Side-chain changes in a minibinder against an antitermination protein

The target was an antitermination protein from Pseudomonadaceae. The site was a largely helical surface, with hydrophobic side chains bordered by polar residues and loops.

The target sequence was: MSYSRADYYTEGLSEAFDEHGVTATPEQIRAIAEDVVGWAENIGMAFHAPDSDPRESELETLRKQLQRERNKVACRTCKGSGTLHFSGPYHGSTTNCHKCNGEGRHDP

The starting binder, a three-helix design of 76 residues, was: SSKEVERKMKKIEELAEEIKKYASPKDYERFMRIWETIKEIVKANEDNEAAPIFLLSWLIKMAEAFLKKVKKMLAS

In silico complex, binder last:
């Protein structure tokens, strides 16, 4: 089955309503989404799926960025360079801190 | 608070009059269906002040964006 703009807006509204504790029926949410899509299509506007709160959307973006960075282990061994100079002959020009794989940070 | 909800509902009624003035009858009907549904949801969520404030704020932003677009189209 193809995925419509109304499907997209319904999902976005449903997520926002759940996040804010809004009690509404799926039929109410779908009806709103369909009329929003009709509006956008009739006047050539692009509507993005609604975020919960403008501040919450901004916070979510920042939280995802911060959470992504937290999930990457900041490599203190290489001080973010991604390269270690061990006094051993392992992994010469290609080996890096095993914790950051050359990035200075890595996923856990 | 209920006063913040009342202020936002008044704002939406003002926007509805603007939409009636500038938008096509079909677009006005769409807005009014959205508004009636949101009023039902607000009433069902009176015990949770944050929910009505979220809904009304979202509708205000959408109505303002719609009006801006319609007025721009009429001016061109």
């Amino acid at each position: 089955m193809s995925y419509s703009r109304a499907d997209y807006y319904t999902e976005g509204l449903s997520e926002a309503f759940d996040e804010h504790g809004v009690t509404a029926t799926p039929e109410q949410i779908r009806a709103i989404a369909e009329d929003v899509v009709g509006w956008a299509e009739n006047i050539g506007m692009a509507f993005h799926a609604p975020d919960s709160d403008p501040r919450e959307s901004e916070l979510e973006t920042l939280r995802k960025q911060l959470q992504r960075e937290r999930n990457k282990v900041a490599c203190r061994t290489c001080k973010g360079s991604g390269t270690l100079h061990f006094s051993g002959p392992y992994h010469g020009s290609t080996t890096n801190c095993h914790k950051c794989n050359g990035e200075g940070r890595h996923d856990p | 608070s209920s006063k913040e909800v009342e202020r936002k509902m008044k704002k939406i009624e003002e926007l509805a009059e603007e939409i009636k003035k500038y938008a096509s009858p079909k677009d006005y009907e769409r807005f009014m269906r959205i508004w009636e549904t949101i009023k039902e949801i607000v009433k069902a969520n009176e015990d949770n002040e944050a929910a009505p404030i979220f809904l009304l704020s979202w509708l205000i932003k959408m109505a303002e964006a719609f009006l801006k677009k319609v007025k721009k189209m009429l001016a061109s």

Every structure and outcome here was computed, with a model's assessment of the interface standing in for measurement. Each round altered the working design, meaning the best one so far.

We began with p.Phe31Ile + p.Trp58Val. Binder Phe31 had rested on target Trp39, and binder Trp58 on target Leu13, Ile32, Val36 and Pro50. The pair was strongly disfavored by the calculation. Ile31 still met Trp39, but Val58 had no steady partner. Lost hydrophobic packing was a plausible cause, though either change could have contributed.

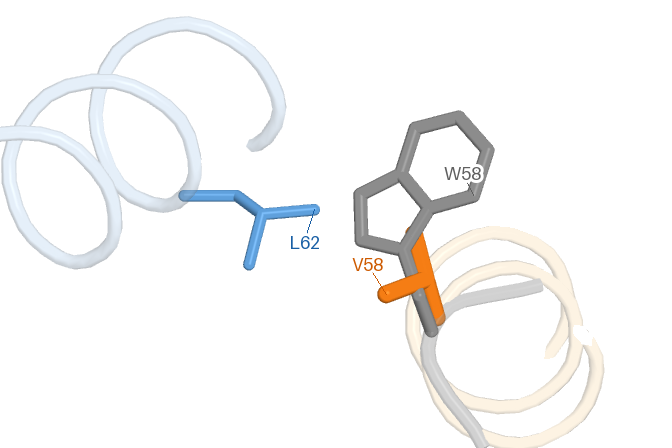
The p.Trp58Val change with target Leu62, showing the old side chain in gray, the new in orange and the target in blue. Throughout, dashed lines are the polar contacts of just the one model drawn; the text goes by what most predictions agree on, which may be fewer bonds.

Round two tried p.Met32Lys + p.Thr37Ile. Binder Met32 had no lasting target contact, while Thr37 touched target Gln28 and Ile32. Predicted binding was about the same, so the starting design stayed. Lys32 remained off the interface, and Ile37 added target Ala31 without evident benefit.

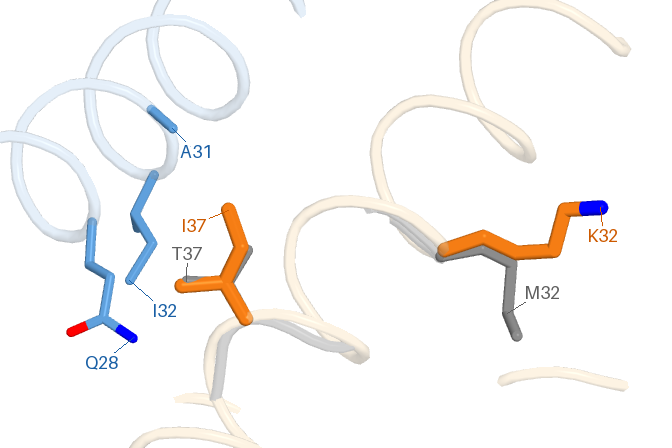
The changes p.Met32Lys + p.Thr37Ile with target Gln28, Ala31 and Ile32.

Next came p.Ile34Val + p.Ile41Lys. Binder Ile34 had lain against target Asp35 and Val36, and Ile41 against target Ala24 and Gln28. By the model, this variant was less likely to bind. Lys41 hydrogen-bonded to Gln28 and the target's Thr23 backbone, but the binder shifted, Val34 traded Val36 for target Ile32, and packing was lost elsewhere. The new bonds apparently could not compensate.

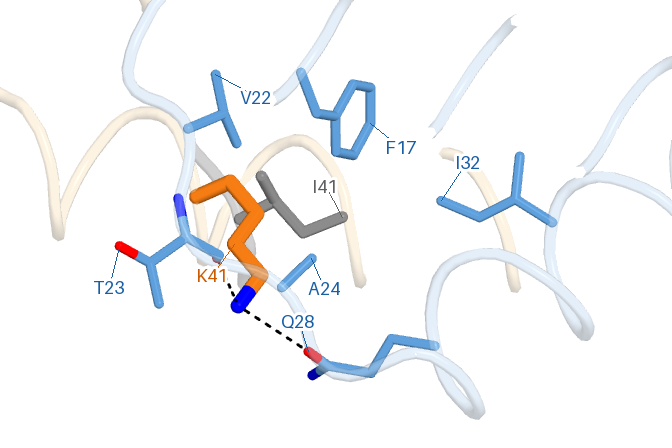
The p.Ile41Lys change among target Val22, Thr23, Ala24 and Gln28.

In round four, p.Asp27Gln + p.Arg33Phe replaced an aspartate hydrogen-bonded to target Trp39 and Asn42, and an arginine salt-bridged to target Asp35. This was predicted to weaken binding. Gln27 kept Trp39 but lost Asn42, and Phe33 only grazed Asp35, suggesting that one or both lost polar interactions mattered.

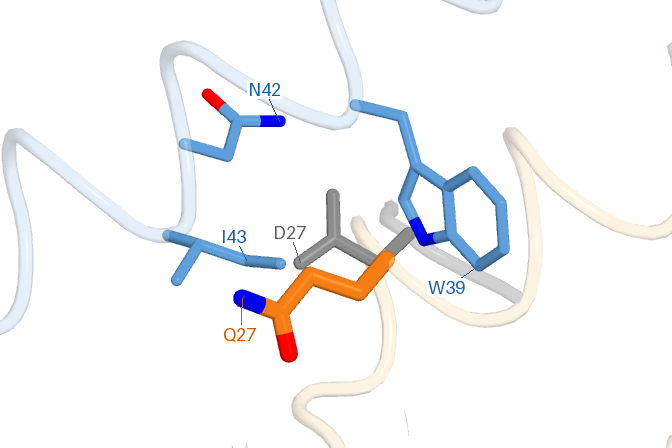
The p.Asp27Gln change beside target Trp39, Asn42 and Ile43.

Round five brought p.Leu55Ile + p.Lys69Glu. Binder Leu55 had contacted target Phe17 and Val22, and Lys69 target Ile43 and Met45. The calculation had no clear preference, and neither change was kept. Ile55 retained Phe17 and Glu69 retained Met45, while binder Met73 picked up Ile43, perhaps offsetting the losses.

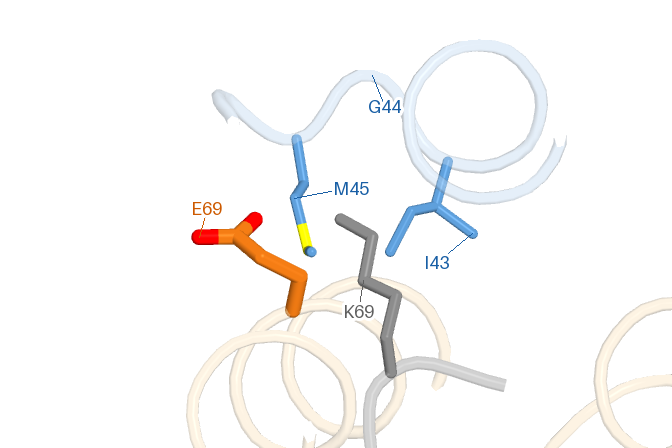
The p.Lys69Glu change near target Ile43, Gly44 and Met45.

Then came p.Ile38Val + p.Ala63Thr, at positions that only brushed target Ile32 and Trp39, respectively. The pair was superior by the score and entered the working design. Both new residues still made only glancing contact. Elsewhere, binder Met73 gained target Ile43, while binder Leu55 and Met62 left target Val22 and Trp39. These contacts did not explain the gain.

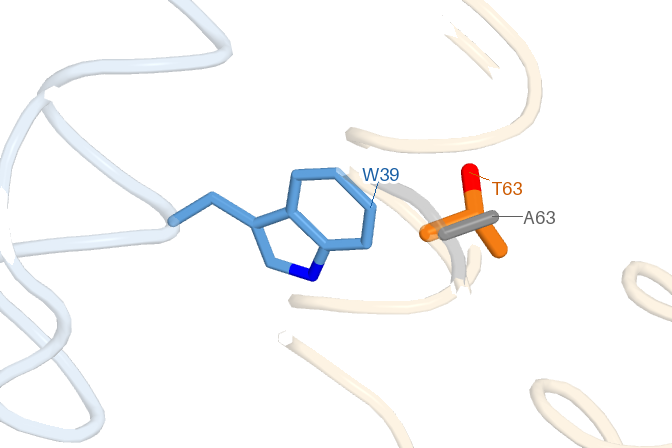
The p.Ala63Thr change with target Trp39.

Round seven tested p.Ser57Asp + p.Phe66Leu. Binder Ser57 had no regular partner, while Phe66 lay on target Trp39, Ile43 and Met45. The changes were predicted to strengthen binding, and both were carried forward. Leu66 met target Trp39, Ala40 and Met45, Asp57 stayed off the interface, and binder Arg30 gained a hydrogen bond to the target's Gly38 backbone. Leucine may have fitted better than the rigid ring, although its effect was not isolated.

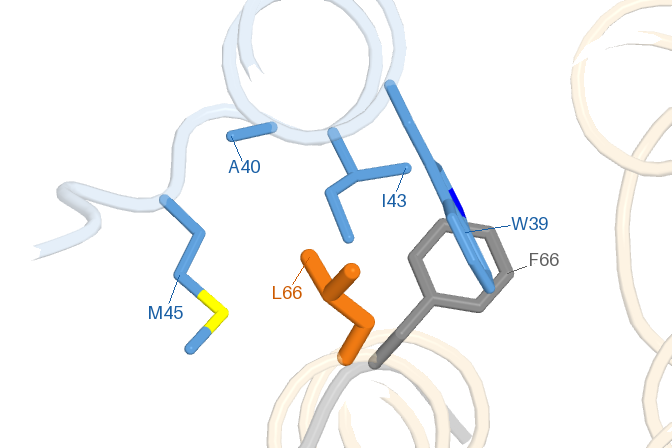
The p.Phe66Leu change among target Trp39, Ala40, Ile43 and Met45.

With p.Ile41Val + p.Trp58Leu, we returned to the isoleucine on target Ala24 and Gln28 and the tryptophan on target Leu13, Ile32, Val36 and Pro50. The result was comparable by the score and was not adopted. Val41 kept its partners, while Leu58 merely skimmed the target. Binder Lys61 formed a salt bridge with target Asp51, and binder Met62 reached target Tyr9, possibly making up for the missing ring.

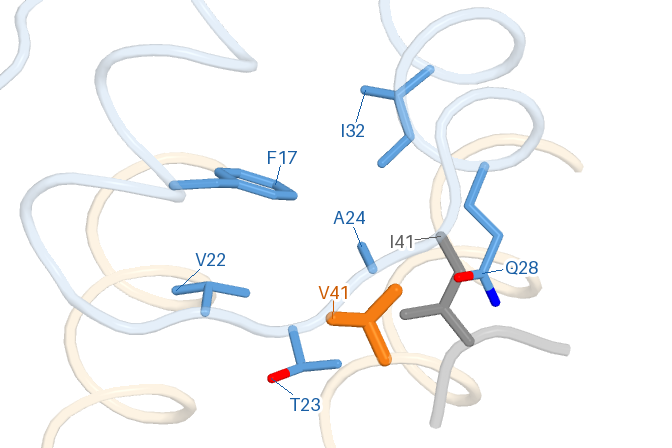
The p.Ile41Val change with target Ala24, Gln28 and their neighbors.

Round nine combined p.Asp27Ile + p.Ile41Phe. Binder Asp27 had touched target Trp39 and bonded to Asn42, and Ile41 had sat on target Ala24 and Gln28. The model judged this variant far less likely to bind and could not place it reliably. A lost hydrogen bond or crowding by the ring might have been responsible.

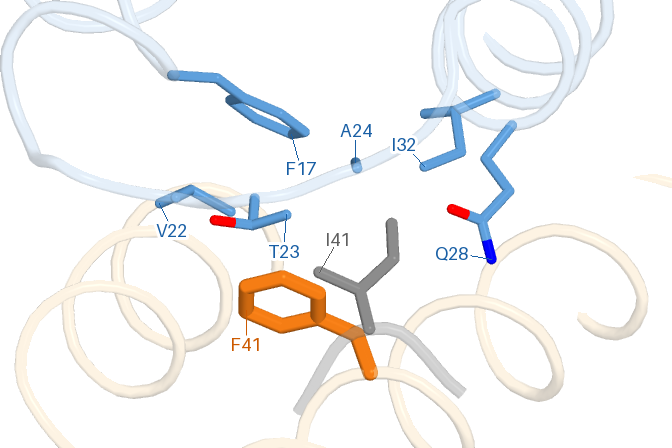
The p.Ile41Phe change overlaid on the earlier pose, near target Ala24 and Gln28.

Round ten tried p.Ile41Ser + p.Trp58Phe, again altering the contacts with target Ala24 and Gln28 and with the hydrophobic patch around target Leu13. The calculation strongly disfavored it. No dependable binding arrangement emerged. Since valine and leucine had been tolerated here, serine's polarity or phenylalanine's shape seemed a likelier cause than the absence of tryptophan itself.

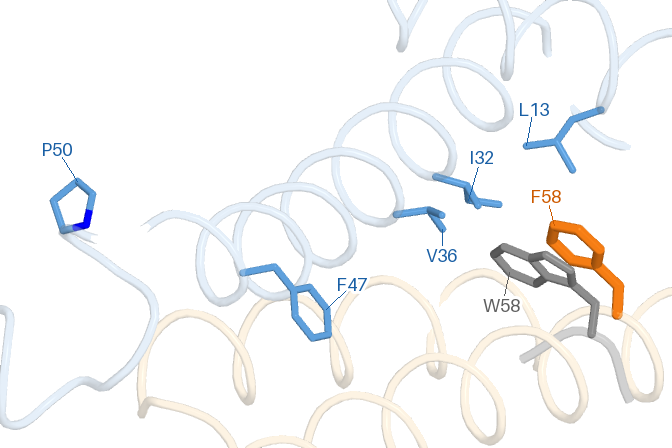
The p.Trp58Phe change among target Leu13, Ile32, Val36, Phe47 and Pro50.

Next, p.Met62Thr replaced a methionine lying against target Val36 and Phe47. It was favored by the calculation and joined the working design. Thr62 only lightly touched target Tyr9 and Val36, while binder Lys61 gained a salt bridge to target Asp51. The shorter side chain may have let that target loop settle more comfortably.

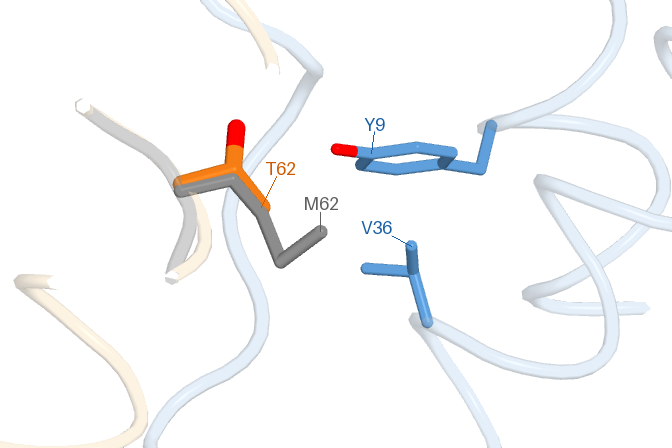
The p.Met62Thr change with target Tyr9 and Val36.

In round twelve, p.Glu64Lys reversed the charge of a residue with no steady target contact. Predicted binding was essentially unchanged, and glutamate stayed. Lysine found no partner either, which probably explained the indifference.

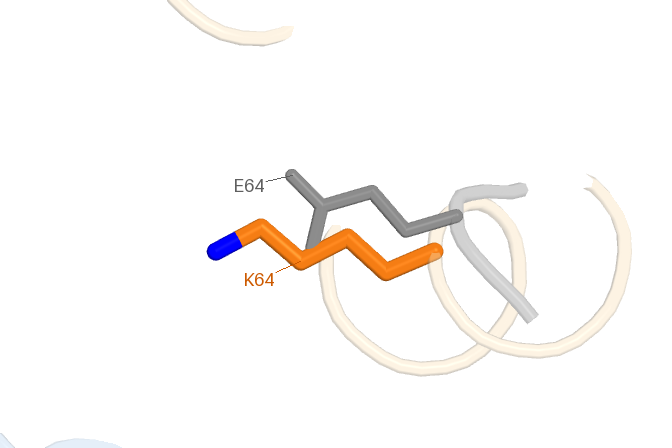
The p.Glu64Lys change, with no target residue close enough to draw.

Round thirteen introduced p.Asp27Thr + p.Thr37Ser. Binder Asp27 had engaged target Trp39 and Asn42, and Thr37 target Gln28 and Ile32. The pair was inferior by the score. Thr27 lost Asn42, Ser37 lost Gln28, and binder Glu40 no longer bonded to Gln28. New contacts elsewhere, including a salt bridge from binder Arg30 to target Asp35, apparently fell short of replacing these.

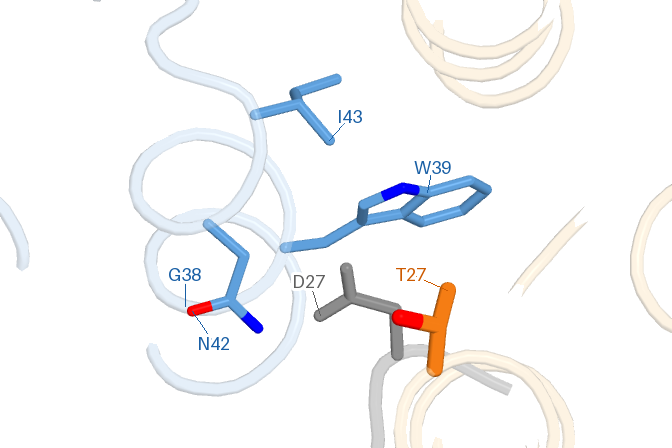
The p.Asp27Thr change beside target Gly38, Trp39, Asn42 and Ile43.

Then came p.Phe31Ile + p.Asn45Ile. Binder Phe31 had leaned on target Trp39, and Asn45 had hydrogen-bonded to the target's Thr23 backbone. This was predicted to weaken binding greatly, and the binder's placement became uncertain. An isoleucine side chain could not supply that bond, but p.Phe31Ile had also featured in the first round's large loss, so both changes remained suspect.

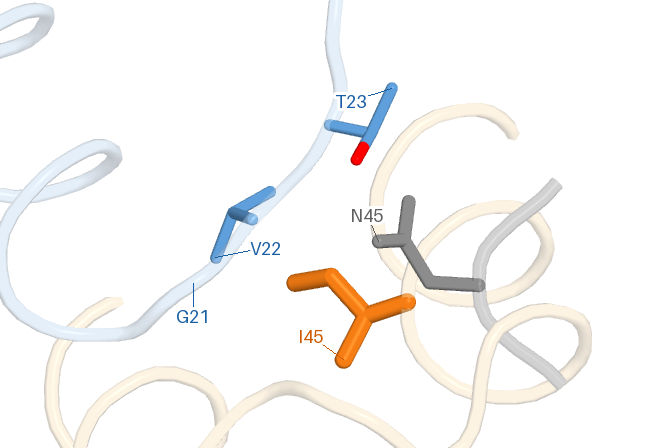
The p.Asn45Ile change overlaid on the earlier pose, near target Gly21, Val22 and Thr23.

Round fifteen tested p.Ala65Gln + p.Leu66Val. Binder Ala65 had grazed target Met45, while Leu66 contacted target Trp39, Ala40 and Met45. The calculation disfavored the pair. Gln65 still only grazed Met45, and Val66 exchanged Ala40 and Met45 for target Ile43 and Phe47. Binder Arg30 lost its bond to the target backbone, and Lys61 its salt bridge. Valine may have been too short to seat the helix as leucine had.

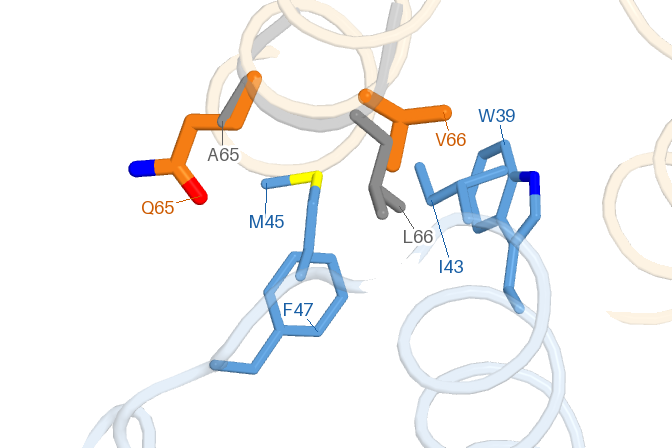
The changes p.Ala65Gln + p.Leu66Val with target Trp39, Ile43, Met45 and Phe47.

In round sixteen, p.Arg30Asp replaced an arginine that ran along target Asp35, Gly38 and Trp39 and bonded to the Gly38 backbone. By the model, binding became less likely. Asp30 lost those interactions and put its negative charge near Asp35, so repulsion probably contributed.

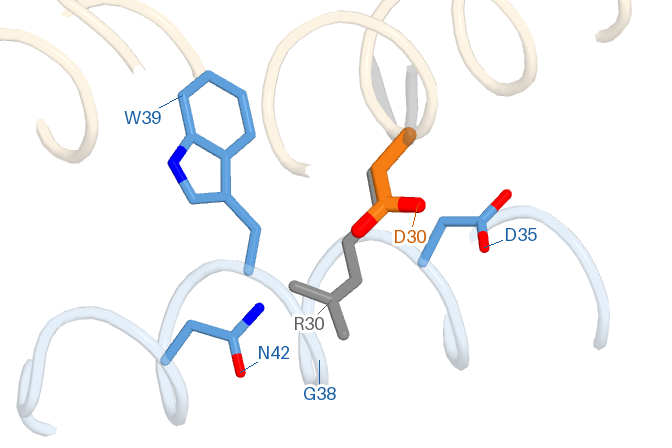
The p.Arg30Asp change with target Asp35, Gly38, Trp39 and Asn42.

The same arginine, with the same partners, then underwent p.Arg30His. This variant was about equal by the score, so arginine remained. His30 hydrogen-bonded to target Asp35 and lay against target Gly38 and Trp39. The position seemed to call for packing and a hydrogen-bond donor more than a full positive charge.

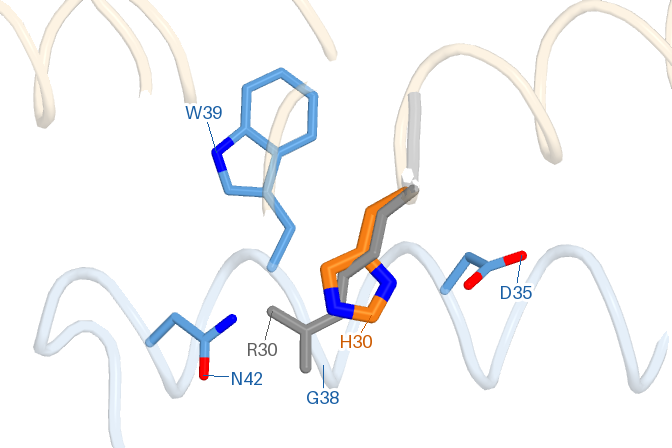
The p.Arg30His change with target Asp35, Gly38, Trp39 and Asn42.

Round eighteen paired p.Asp27Leu + p.Phe54Leu. Binder Asp27 had met target Trp39 and Asn42, while Phe54 covered target Ala16, Phe17, His20 and Val22. The variant was far inferior by the score. The binder shifted, Leu27 lost Asn42, and Leu54 kept only His20 of the old partners while meeting target Glu69. Losing both a hydrogen bond and broad aromatic packing plausibly unseated it.

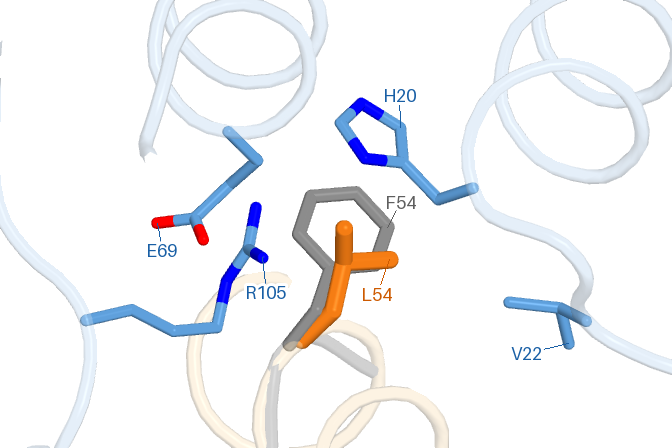
The p.Phe54Leu change with target His20, Val22, Glu69 and Arg105.

Round nineteen tried p.Thr62Trp, where threonine had lightly touched target Tyr9 and Val36. It was predicted to weaken binding. Trp62 packed widely and hydrogen-bonded to Tyr9 and the target's Pro50 backbone, but binder Trp58 lost Val36, Lys61 its salt bridge and Arg30 its bond to the target backbone. The bulky ring apparently disturbed more than it added.

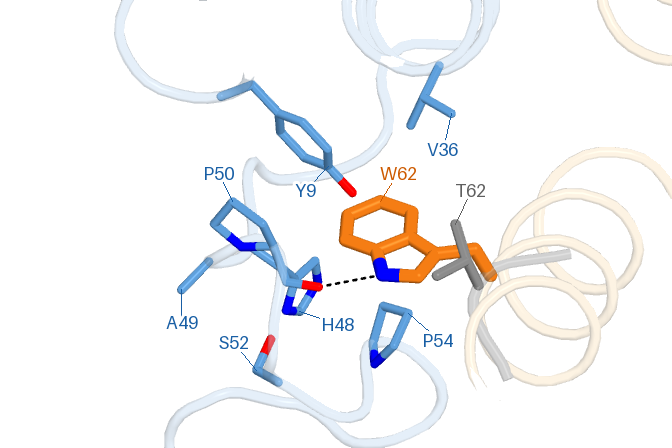
The p.Thr62Trp change among target Tyr9, Val36, His48, Pro50 and Pro54.

The best design overall came from round eleven and carried p.Ile38Val + p.Ser57Asp + p.Met62Thr + p.Ala63Thr + p.Phe66Leu. By the model, it was far more likely to bind than the starting design, and its interface was confidently predicted.

Its sequence was: SSKEVERKMKKIEELAEEIKKYASPKDYERFMRIWETVKEIVKANEDNEAAPIFLLDWLIKTTEALLKKVKKMLAS

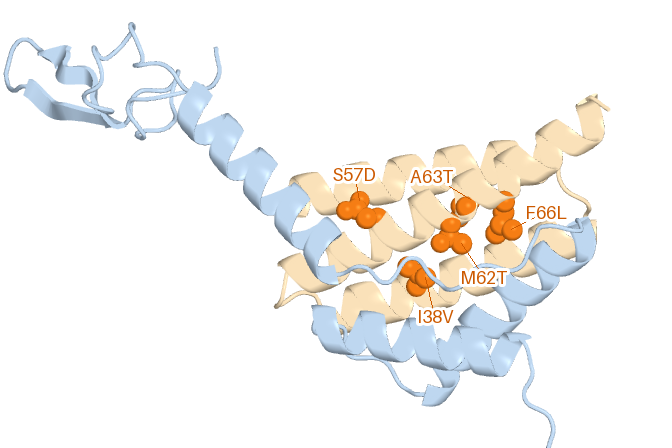
The final complex, with the target pale blue, the binder pale orange and the side chains that differ from the start as orange spheres.

So what did this target want? The predictions favored hydrophobic coverage, with binder Phe31 and the medium-sized Leu66 on target Trp39, binder Phe54 on the patch around target Phe17, and binder Trp58 on target Tyr9, Leu13, Ile32 and Val36. Binder position 41 suited a compact aliphatic residue, and valine there was tolerated together with leucine at 58. Around these, the favored designs kept polar links from binder Asp27 to target Asn42, Arg33 to target Asp35, Asn45 to the target's Thr23 backbone, and Lys61 to target Asp51. Much of this was inferred from paired changes or from contacts alone.

Single changes gave the clearest preferences: a hydrogen-bond donor such as arginine or histidine at binder position 30, and the small threonine at 62. The predictions argued against an acid at 30 facing target Asp35, against bulk at 62 even when it added contacts, and, less directly, against giving up binder Asp27 or the rings at 31 and 54.